A tyrosine on a helix of the target, a bacterial polyribonucleotide nucleotidyltransferase (possibly a single domain of it), lies where all three CDRs of this nanobody meet. Every structure here is computed, and all statements about binding are inferred from those models without any measurement.

Target sequence: MKPTKEVLSFTVILLAVHGDVNAINEILKHFEHYTIRLSQKTLFDEYGNPYIHVEEETKRMLETKLITAILKFDLS

Starting nanobody: QLQLVESGGGLVQAGGSMRLSCAASGTASIITTGWHRQAPGKQRELVAKIGLDTIGYDDSVKGRFTISRDNTKNTVYLQMNSLKVEDTAVYYCAAIDIMDLDAEYWGQGTQVTVSS

The two are predicted to dock like this:
């Protein structure tokens, strides 16, 4: 049975503060559901049918702000 | 601009329970919400905080107060149990929007009065 979610360790956060790319990617993966949810838009195809689209520019912007927020405010 | 609306305050007897709500307007992308309180003649103090992964409480309320969030409603709650007269204060919610990390937004406050 796999765990459904793990809490970020203080060590991962500390490594990210020092620029460790793997630690930063781990943080982004951990909160990916948050950044995806905020970057979703409902678009319509040529037939008028709705579909969900993740706006990649928005997702990347949110990822940058997320890392900034985690480094600026108390993490864990 | 993010607007926060508190509700749920009022008068309650010591030992009782009360639930405060902090509803965020619009499509707010809140990363941290905190409940603060200010009793007459005292400094405003943080009571509870909820982030994306974290929850924290002031020692004076641990075990009695619970902060929670409903992302579908953009609302943060403070469940207050085993209330004491010293919990009497104006309670404020404050939040940080991921889109504006240099600003902290505050609600208008809601009075909680605990009578013995």
């Amino acid at each position: 049975m796999k765990p459904t979610k793990e809490v970020l360790s203080f060590t991962v956060i500390l490594l990210a503060v020092h620029g460790d790319v793997n630690a930063i990617n781990e943080i982004l993966k951990h909160f990916e559901h948050y950044t995806i949810r905020l970057s979703q838009k409902t678009l319509f195809d040529e037939y008028g049918n709705p579909y969900i689209h993740v706006e990649e520019e928005t997702k990347r912007m949110l990822e940058t702000k997320l890392i900034t927020a985690i480094l600026k405010f108390d993490l864990s | 601009q993010l607007q926060l609306v508190e509700s749920g305050g009022g008068l309650v007897q010591a030992g009782g329970s009360m639930r405060l709500s902090c509803a965020a307007s619009g499509t707010a992308s809140i990363i941290t919400t905190g409940w603060h309180r200010q009793a007459p003649g005292k400094q405003r103090e943080l009571v509870a905080k909820i982030g994306l992964d974290t929850i924290g409480y002031d020692d004076s309320v641990k075990g009695r107060f619970t902060i929670s969030r409903d992302n579908t409603k953009n609302t943060v709650y403070l469940q207050m149990n085993s209330l004491k007269v010293e919990d009497t204060a104006v309670y404020y919610c404050a939040a940080i929007d991921i889109m504006d990390l240099d600003a902290e937004y505050w609600g208008q406050g809601t009075q909680v009065t605990v009578s013995s």

Numbering is sequential along each chain and follows no antibody scheme. The tyrosine is target Y34, contacted by binder S29, L52 and I98. Every change is to the binder, and each variant is built on and compared with the reference, meaning the best design so far.

The first variant changes S to L at position 29 in CDR1 and L to Y at position 52 in CDR2. S29 makes a backbone hydrogen bond to target Y34 and touches L38, while L52 lies against target F31 and Y34. Predicted binding is sharply reduced, and the binder cannot be placed with confidence. Crowding around Y34 is plausible, but either change could be responsible.

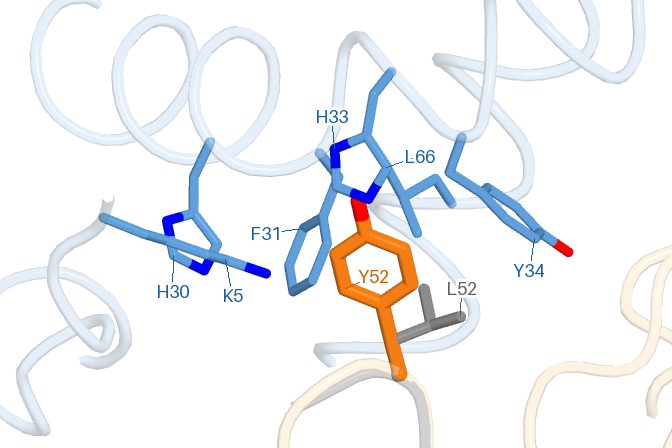
L to Y at position 52, overlaid on the earlier pose near target F31 and Y34, with the old side chain gray, the new one orange and target residues blue. Only one of the repeated predictions is pictured each time, with dashes for its possible hydrogen bonds; some don't hold up in repeat predictions, and the text doesn't count them.

Next come T to L at position 54 in CDR2 and I to T at position 96 in CDR3. T54 has no steady contact, and I96 touches target F73. Predicted binding is essentially unchanged, so the reference stays. In a shifted pose, L54 reaches target I13 and F73, while T96 loses touch with the target. A gain and a loss may be cancelling.

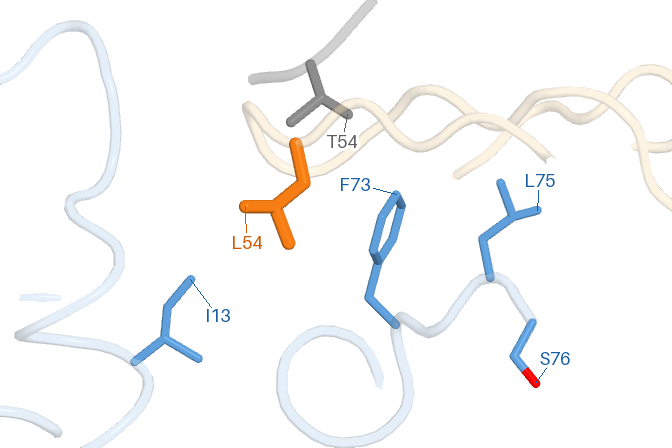
T to L at position 54, with target I13 and F73.

G to K at position 56 in CDR2 is paired with M to W at position 99 in CDR3. G56 makes no consistent contact, and M99 rests on target M61 and K65. Predicted binding is improved, and both changes enter the reference. K56 hydrogen-bonds to the backbone of target S76, and W99 covers target T58, L62 and K65. The added bond, the broad ring against the helix, or both could account for the gain.

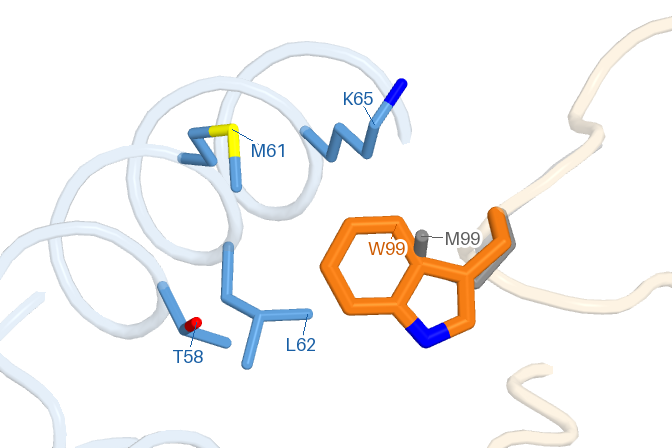
M to W at position 99, beside target T58, M61, L62 and K65.

Binder I98, in CDR3, now sits among target Y34, L62, K65 and L66. Changing I to R at position 98 gives a large predicted loss, with no reliable pose. The likely problem is a long, positively charged side chain in a mostly hydrophobic pocket bordered by a lysine.

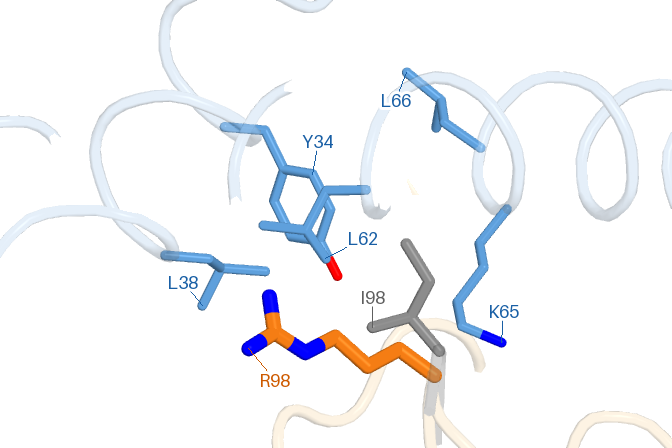
I to R at position 98, overlaid on the earlier pose among target Y34, L62, K65 and L66.

Another variant combines S to I at position 29, where serine contacts target Y34 and L38, with I to M at position 98, in the pocket just described. It scores far below the reference and yields no trustworthy complex. Branching at 29 could crowd the backbone bond, or flexible methionine could fit the pocket poorly.

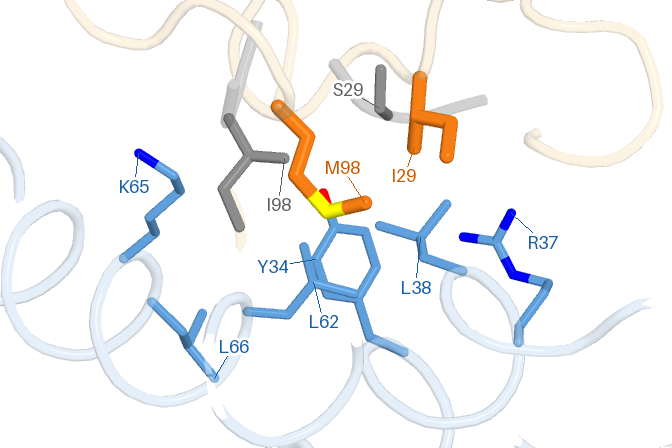
S to I at position 29 and I to M at position 98, overlaid on the earlier pose near target Y34, L38 and L66.

Within CDR2, G to L at position 51 comes with T to L at position 54. G51 has no steady contact, and T54 only grazes target D74. This variant is predicted to bind more tightly and becomes the reference. L51 packs against target A69, I70 and F73, and L54 against target I13, F31, I70 and F73. Binder I30 and I31 also pick up target Y34, although the I98 contact with target L66 and the L101 bond to target K72 drop out. The leucines probably bury a hydrophobic patch that was poorly covered, but their separate contributions are unknown.

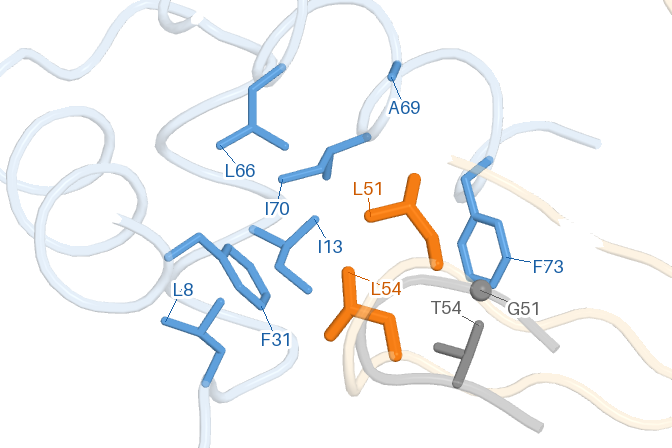
G to L at position 51 and T to L at position 54, with target I13, F31, A69, I70 and F73.

The next pair is K to V at position 49 and I to W at position 55, both in CDR2. K49 lies against target F73 and hydrogen-bonds to its backbone and to S76, while I55 just brushes F73. The variant scores about level with the reference and is not kept. V49 retains the F73 packing, and W55 remains marginal, which suggests that the lysine's hydrogen bonds are dispensable here.

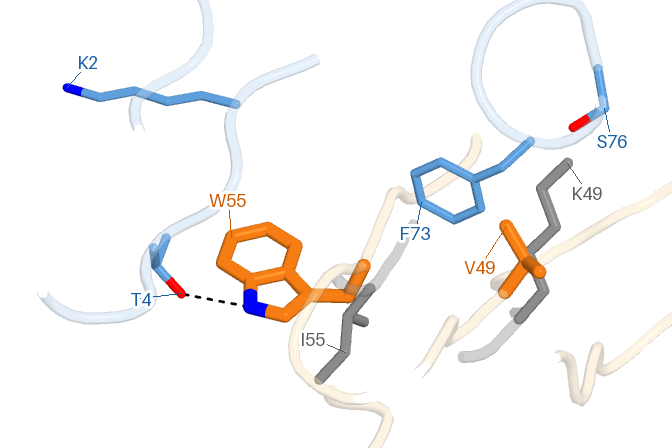
K to V at position 49 and I to W at position 55, near target F73 and S76.

L to P at position 51 replaces the leucine on target A69, I70 and F73. This is expected to hurt badly, and the model finds no convincing placement. Proline offers less reach and restricts the backbone, so it may both uncover the patch and distort CDR2.

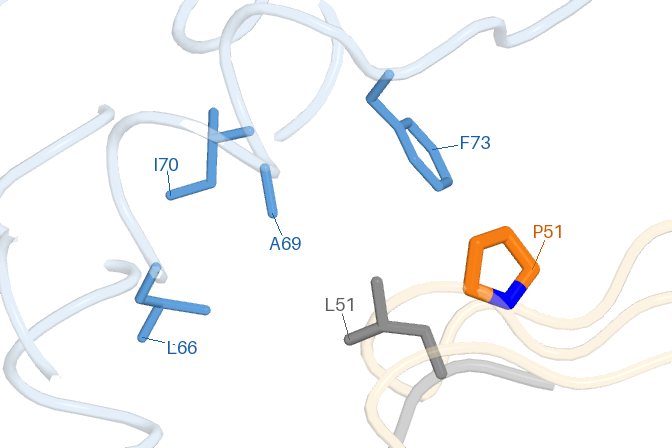
L to P at position 51, with target A69, I70 and F73.

In CDR1, A28 makes a backbone hydrogen bond to target R37. Changing A to D at position 28 brings a predicted gain and is carried forward. D28 keeps that bond and adds a salt bridge to the same arginine, which is the likeliest source of the benefit. Binder I98 also regains target L66, and L101 recovers its bond to target K72.

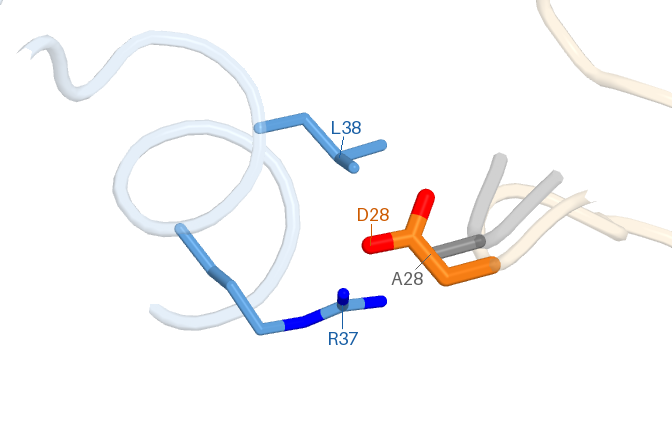
A to D at position 28, beside target R37 and L38.

L to I at position 52 is then combined with I to D at position 98. L52 contacts target F31 and Y34, and I98 occupies its pocket between target Y34 and L62, K65 and L66. Predicted binding falls steeply. The pose shifts, with I52 keeping both aromatic partners and D98 ending up against target K72. The cost of burying a carboxylate probably drives it out, though I52 may contribute to the loss.

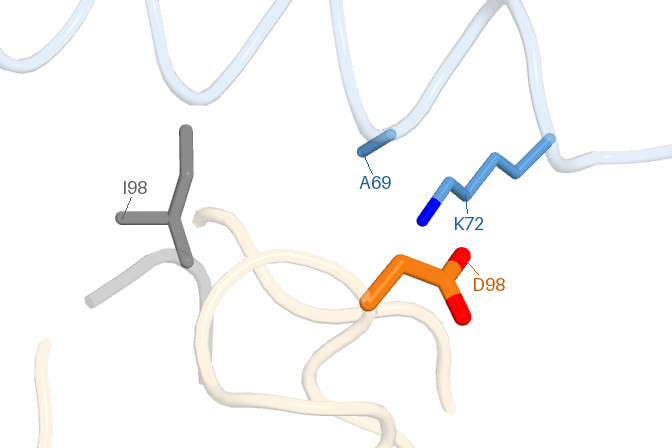
I to D at position 98, near target A69 and K72, with the old binder overlaid on the new pose.

K to F at position 56 accompanies L to I at position 101 in CDR3. In this reference, K56 touches target F73 and bonds to the D74 backbone, while L101 lies along target K65, T68 and A69. The result is a large predicted loss. F56 keeps only the F73 contact, and both I101 and W99 lose target K65, although the backbone bond from 101 to target K72 survives. These modest differences do not fully explain so large a drop.

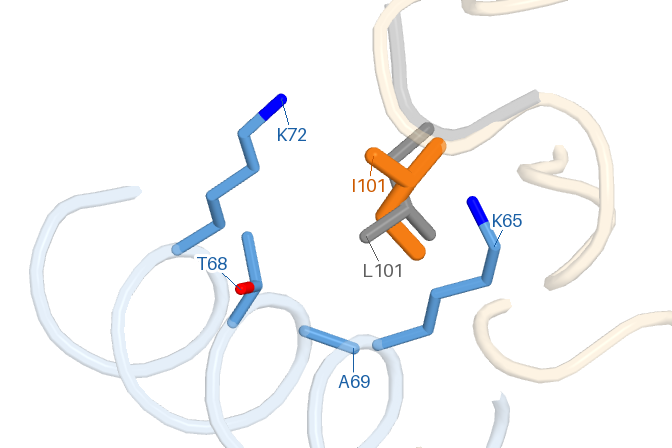
L to I at position 101, with target K65, T68, A69 and K72.

I to Q at position 98 puts a neutral amide in place of the side chain touching target Y34, L62, K65 and L66. The variant is predicted to bind far more weakly. Q98 touches target A69 instead, and binder D28 and S29 lose their backbone bonds to the target. The pocket seems to disfavor polarity even without a charge, and the disruption extends to CDR1.

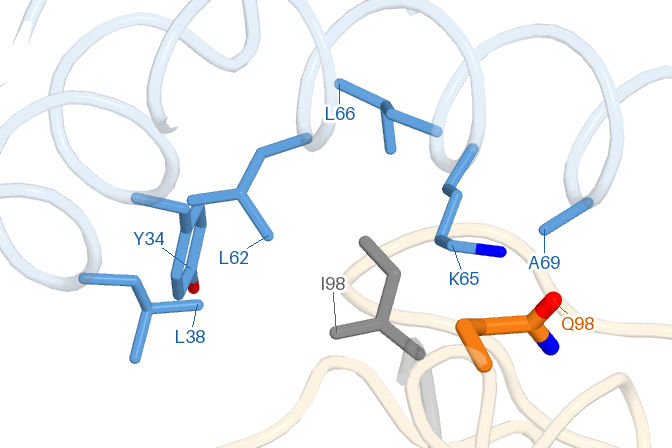
I to Q at position 98, with target Y34, L62, L66 and A69.

The next variant has S to E at position 29 and L to Y at position 51. S29 contacts target Y34 and L38, and L51 covers target A69, I70 and F73. It scores far below the reference, with no dependable pose. A charge beside L38 or an oversized ring at 51 could each be the cause.

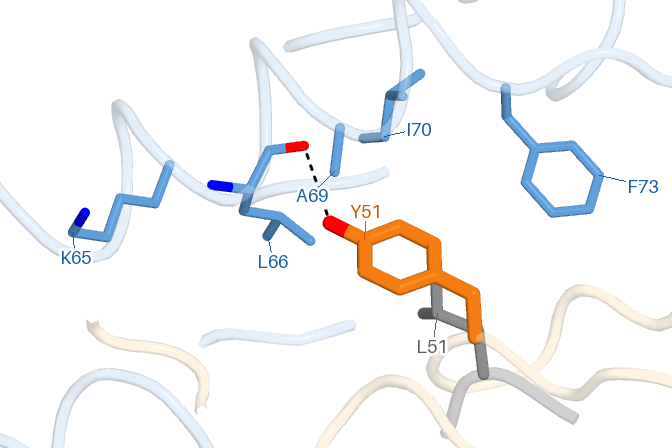
L to Y at position 51, near target A69, I70 and F73.

K to H at position 56 and W to Y at position 99 alter the lysine at target F73 and D74 and the tryptophan on target T58, L62 and K65. Predicted binding hardly moves, and the reference is retained. H56 still touches F73, while Y99 settles on target M61 and L62. This stretch of helix appears to accept more than one kind of aromatic ring.

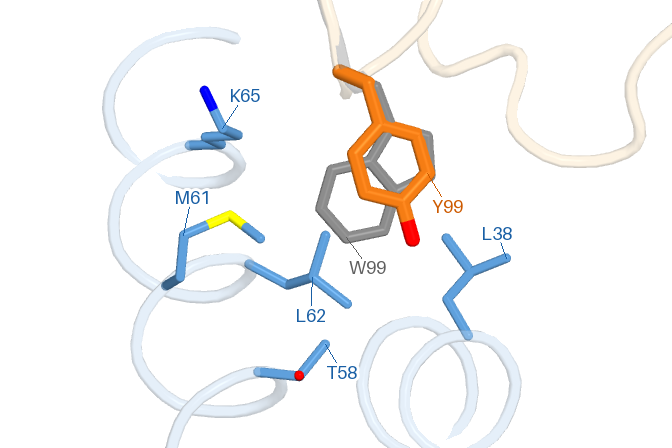
W to Y at position 99, with target T58, M61, L62 and K65.

Two leucines change together in L to V at position 51 and L to P at position 101. The first covers target A69, I70 and F73, and the second lies on target K65, T68 and A69 with a backbone bond to K72. Predicted binding is greatly reduced. V51 keeps the same partners, but P101 merely skims K65 and loses the bond. That points toward the proline, without clearing the valine.

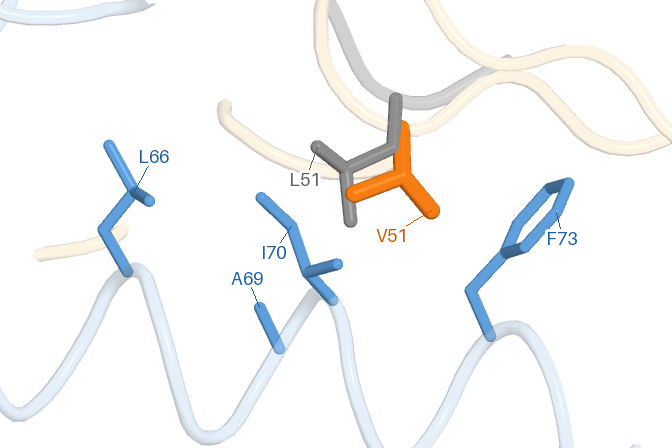
L to V at position 51, beside target A69, I70 and F73.

In CDR2, K to T at position 49 is paired with D to I at position 53. K49 bonds to target F73 and S76, while D53 hydrogen-bonds to target H30 and touches F31. The pair is expected to hurt. T49 still packs against F73 and I53 against H30 and F31, but their hydrogen bonds are gone. Since the earlier variant with V49 held level, the missing H30 bond is the stronger suspect.

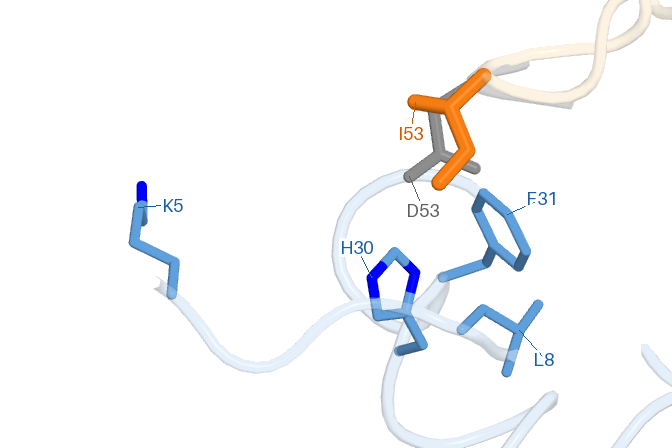
D to I at position 53, with target H30 and F31.

L to R at position 51 again replaces the leucine on target A69, I70 and F73. The predicted loss is large. R51 bonds to the A69 backbone and touches A69 and F73, but no longer I70, and binder I31 and T32 lose their packing. A new hydrogen bond apparently cannot pay for putting a charge on this nonpolar patch.

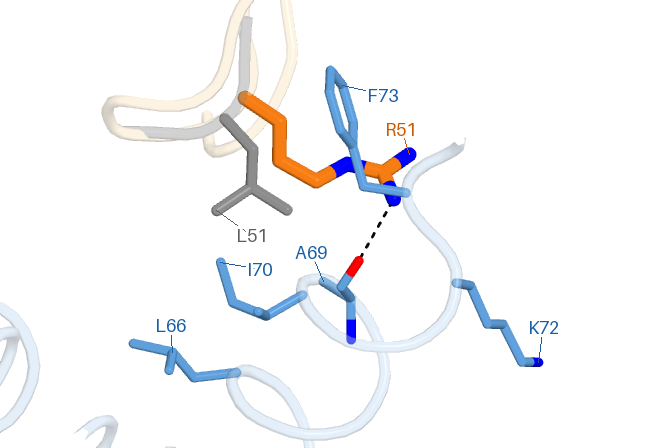
L to R at position 51, among target A69, I70 and F73.

D to R at position 53 comes with L to V at position 54. D53 contacts target H30 and F31, and L54 now touches target F31, I70 and F73. This variant scores below the reference. R53 keeps a bond to H30 but loses F31, and V54 touches only target I13 and F73. Thinner coverage of F31 and I70 is a plausible reason.

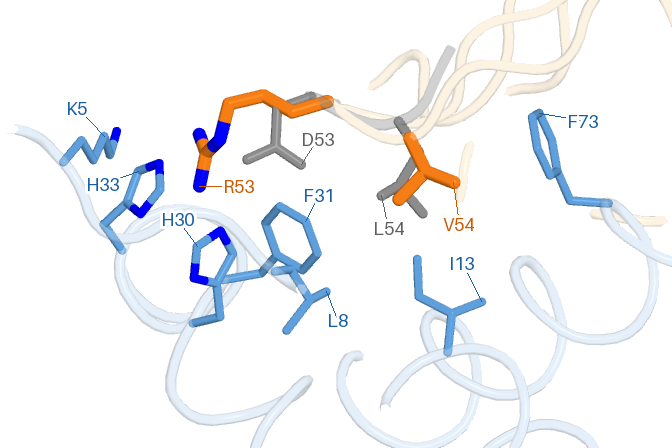
D to R at position 53 and L to V at position 54, near target I13, H30, F31 and F73.

I to M at position 31 in CDR1 is combined with L to F at position 52. Binder I31 rests on target Y34 and A69, and L52 on target F31 and Y34. Predicted binding is much weaker. Both new side chains reach target L66, but M31 gives up A69, binder K49 loses its bonds to the target backbone, and D53 leaves target F31. The longer side chains may be competing for space and displacing CDR2.

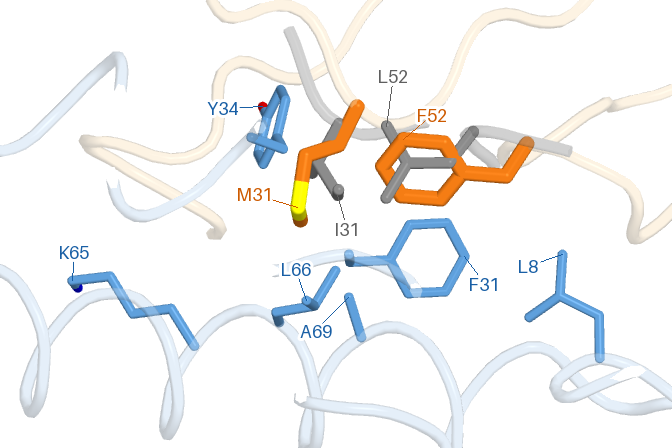
I to M at position 31 and L to F at position 52, with target F31, Y34, L66 and A69.

The best design overall carries A to D at position 28, G to L at position 51, T to L at position 54, G to K at position 56 and M to W at position 99. It scores far above the start, and its interface is predicted with confidence.

Final nanobody: QLQLVESGGGLVQAGGSMRLSCAASGTDSIITTGWHRQAPGKQRELVAKILLDLIKYDDSVKGRFTISRDNTKNTVYLQMNSLKVEDTAVYYCAAIDIWDLDAEYWGQGTQVTVSS

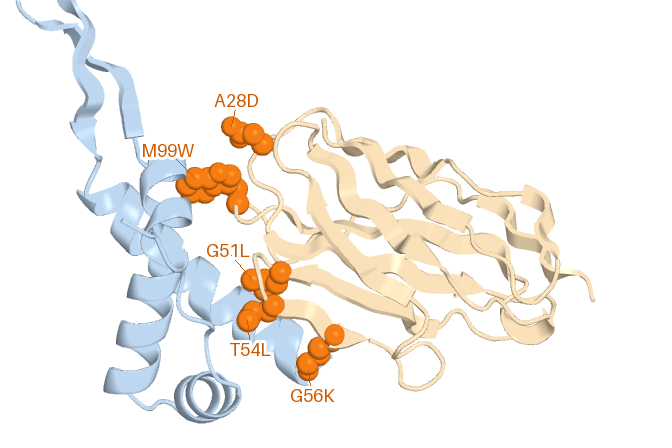
The whole final complex, with the target pale blue, the binder pale orange and side chains that differ from the start as orange spheres.

For this target, the predictions favor a closely fitted aliphatic center. That means isoleucine at binder position 98, against target Y34, L62, K65 and L66, and leucines at 51 and 54 over target F31, A69, I70 and F73. An aromatic residue at 99 and leucine at 101 extend the packing along the helix. Binder S29, I31 and L52 around target Y34 are best retained, although the evidence for them, as for L101, comes only from paired changes.

At the rim, the models favor polar partners: aspartate at 28 for target R37 and probably aspartate at 53 for target H30. Binder D102 forms a salt bridge with target K72 but is never varied, and positions 49, 55 and 56 appear to allow some latitude. The clearest things to avoid are charged or polar side chains at 98 and proline or arginine at 51. Extra bulk around target Y34 also consistently accompanies weaker predicted binding.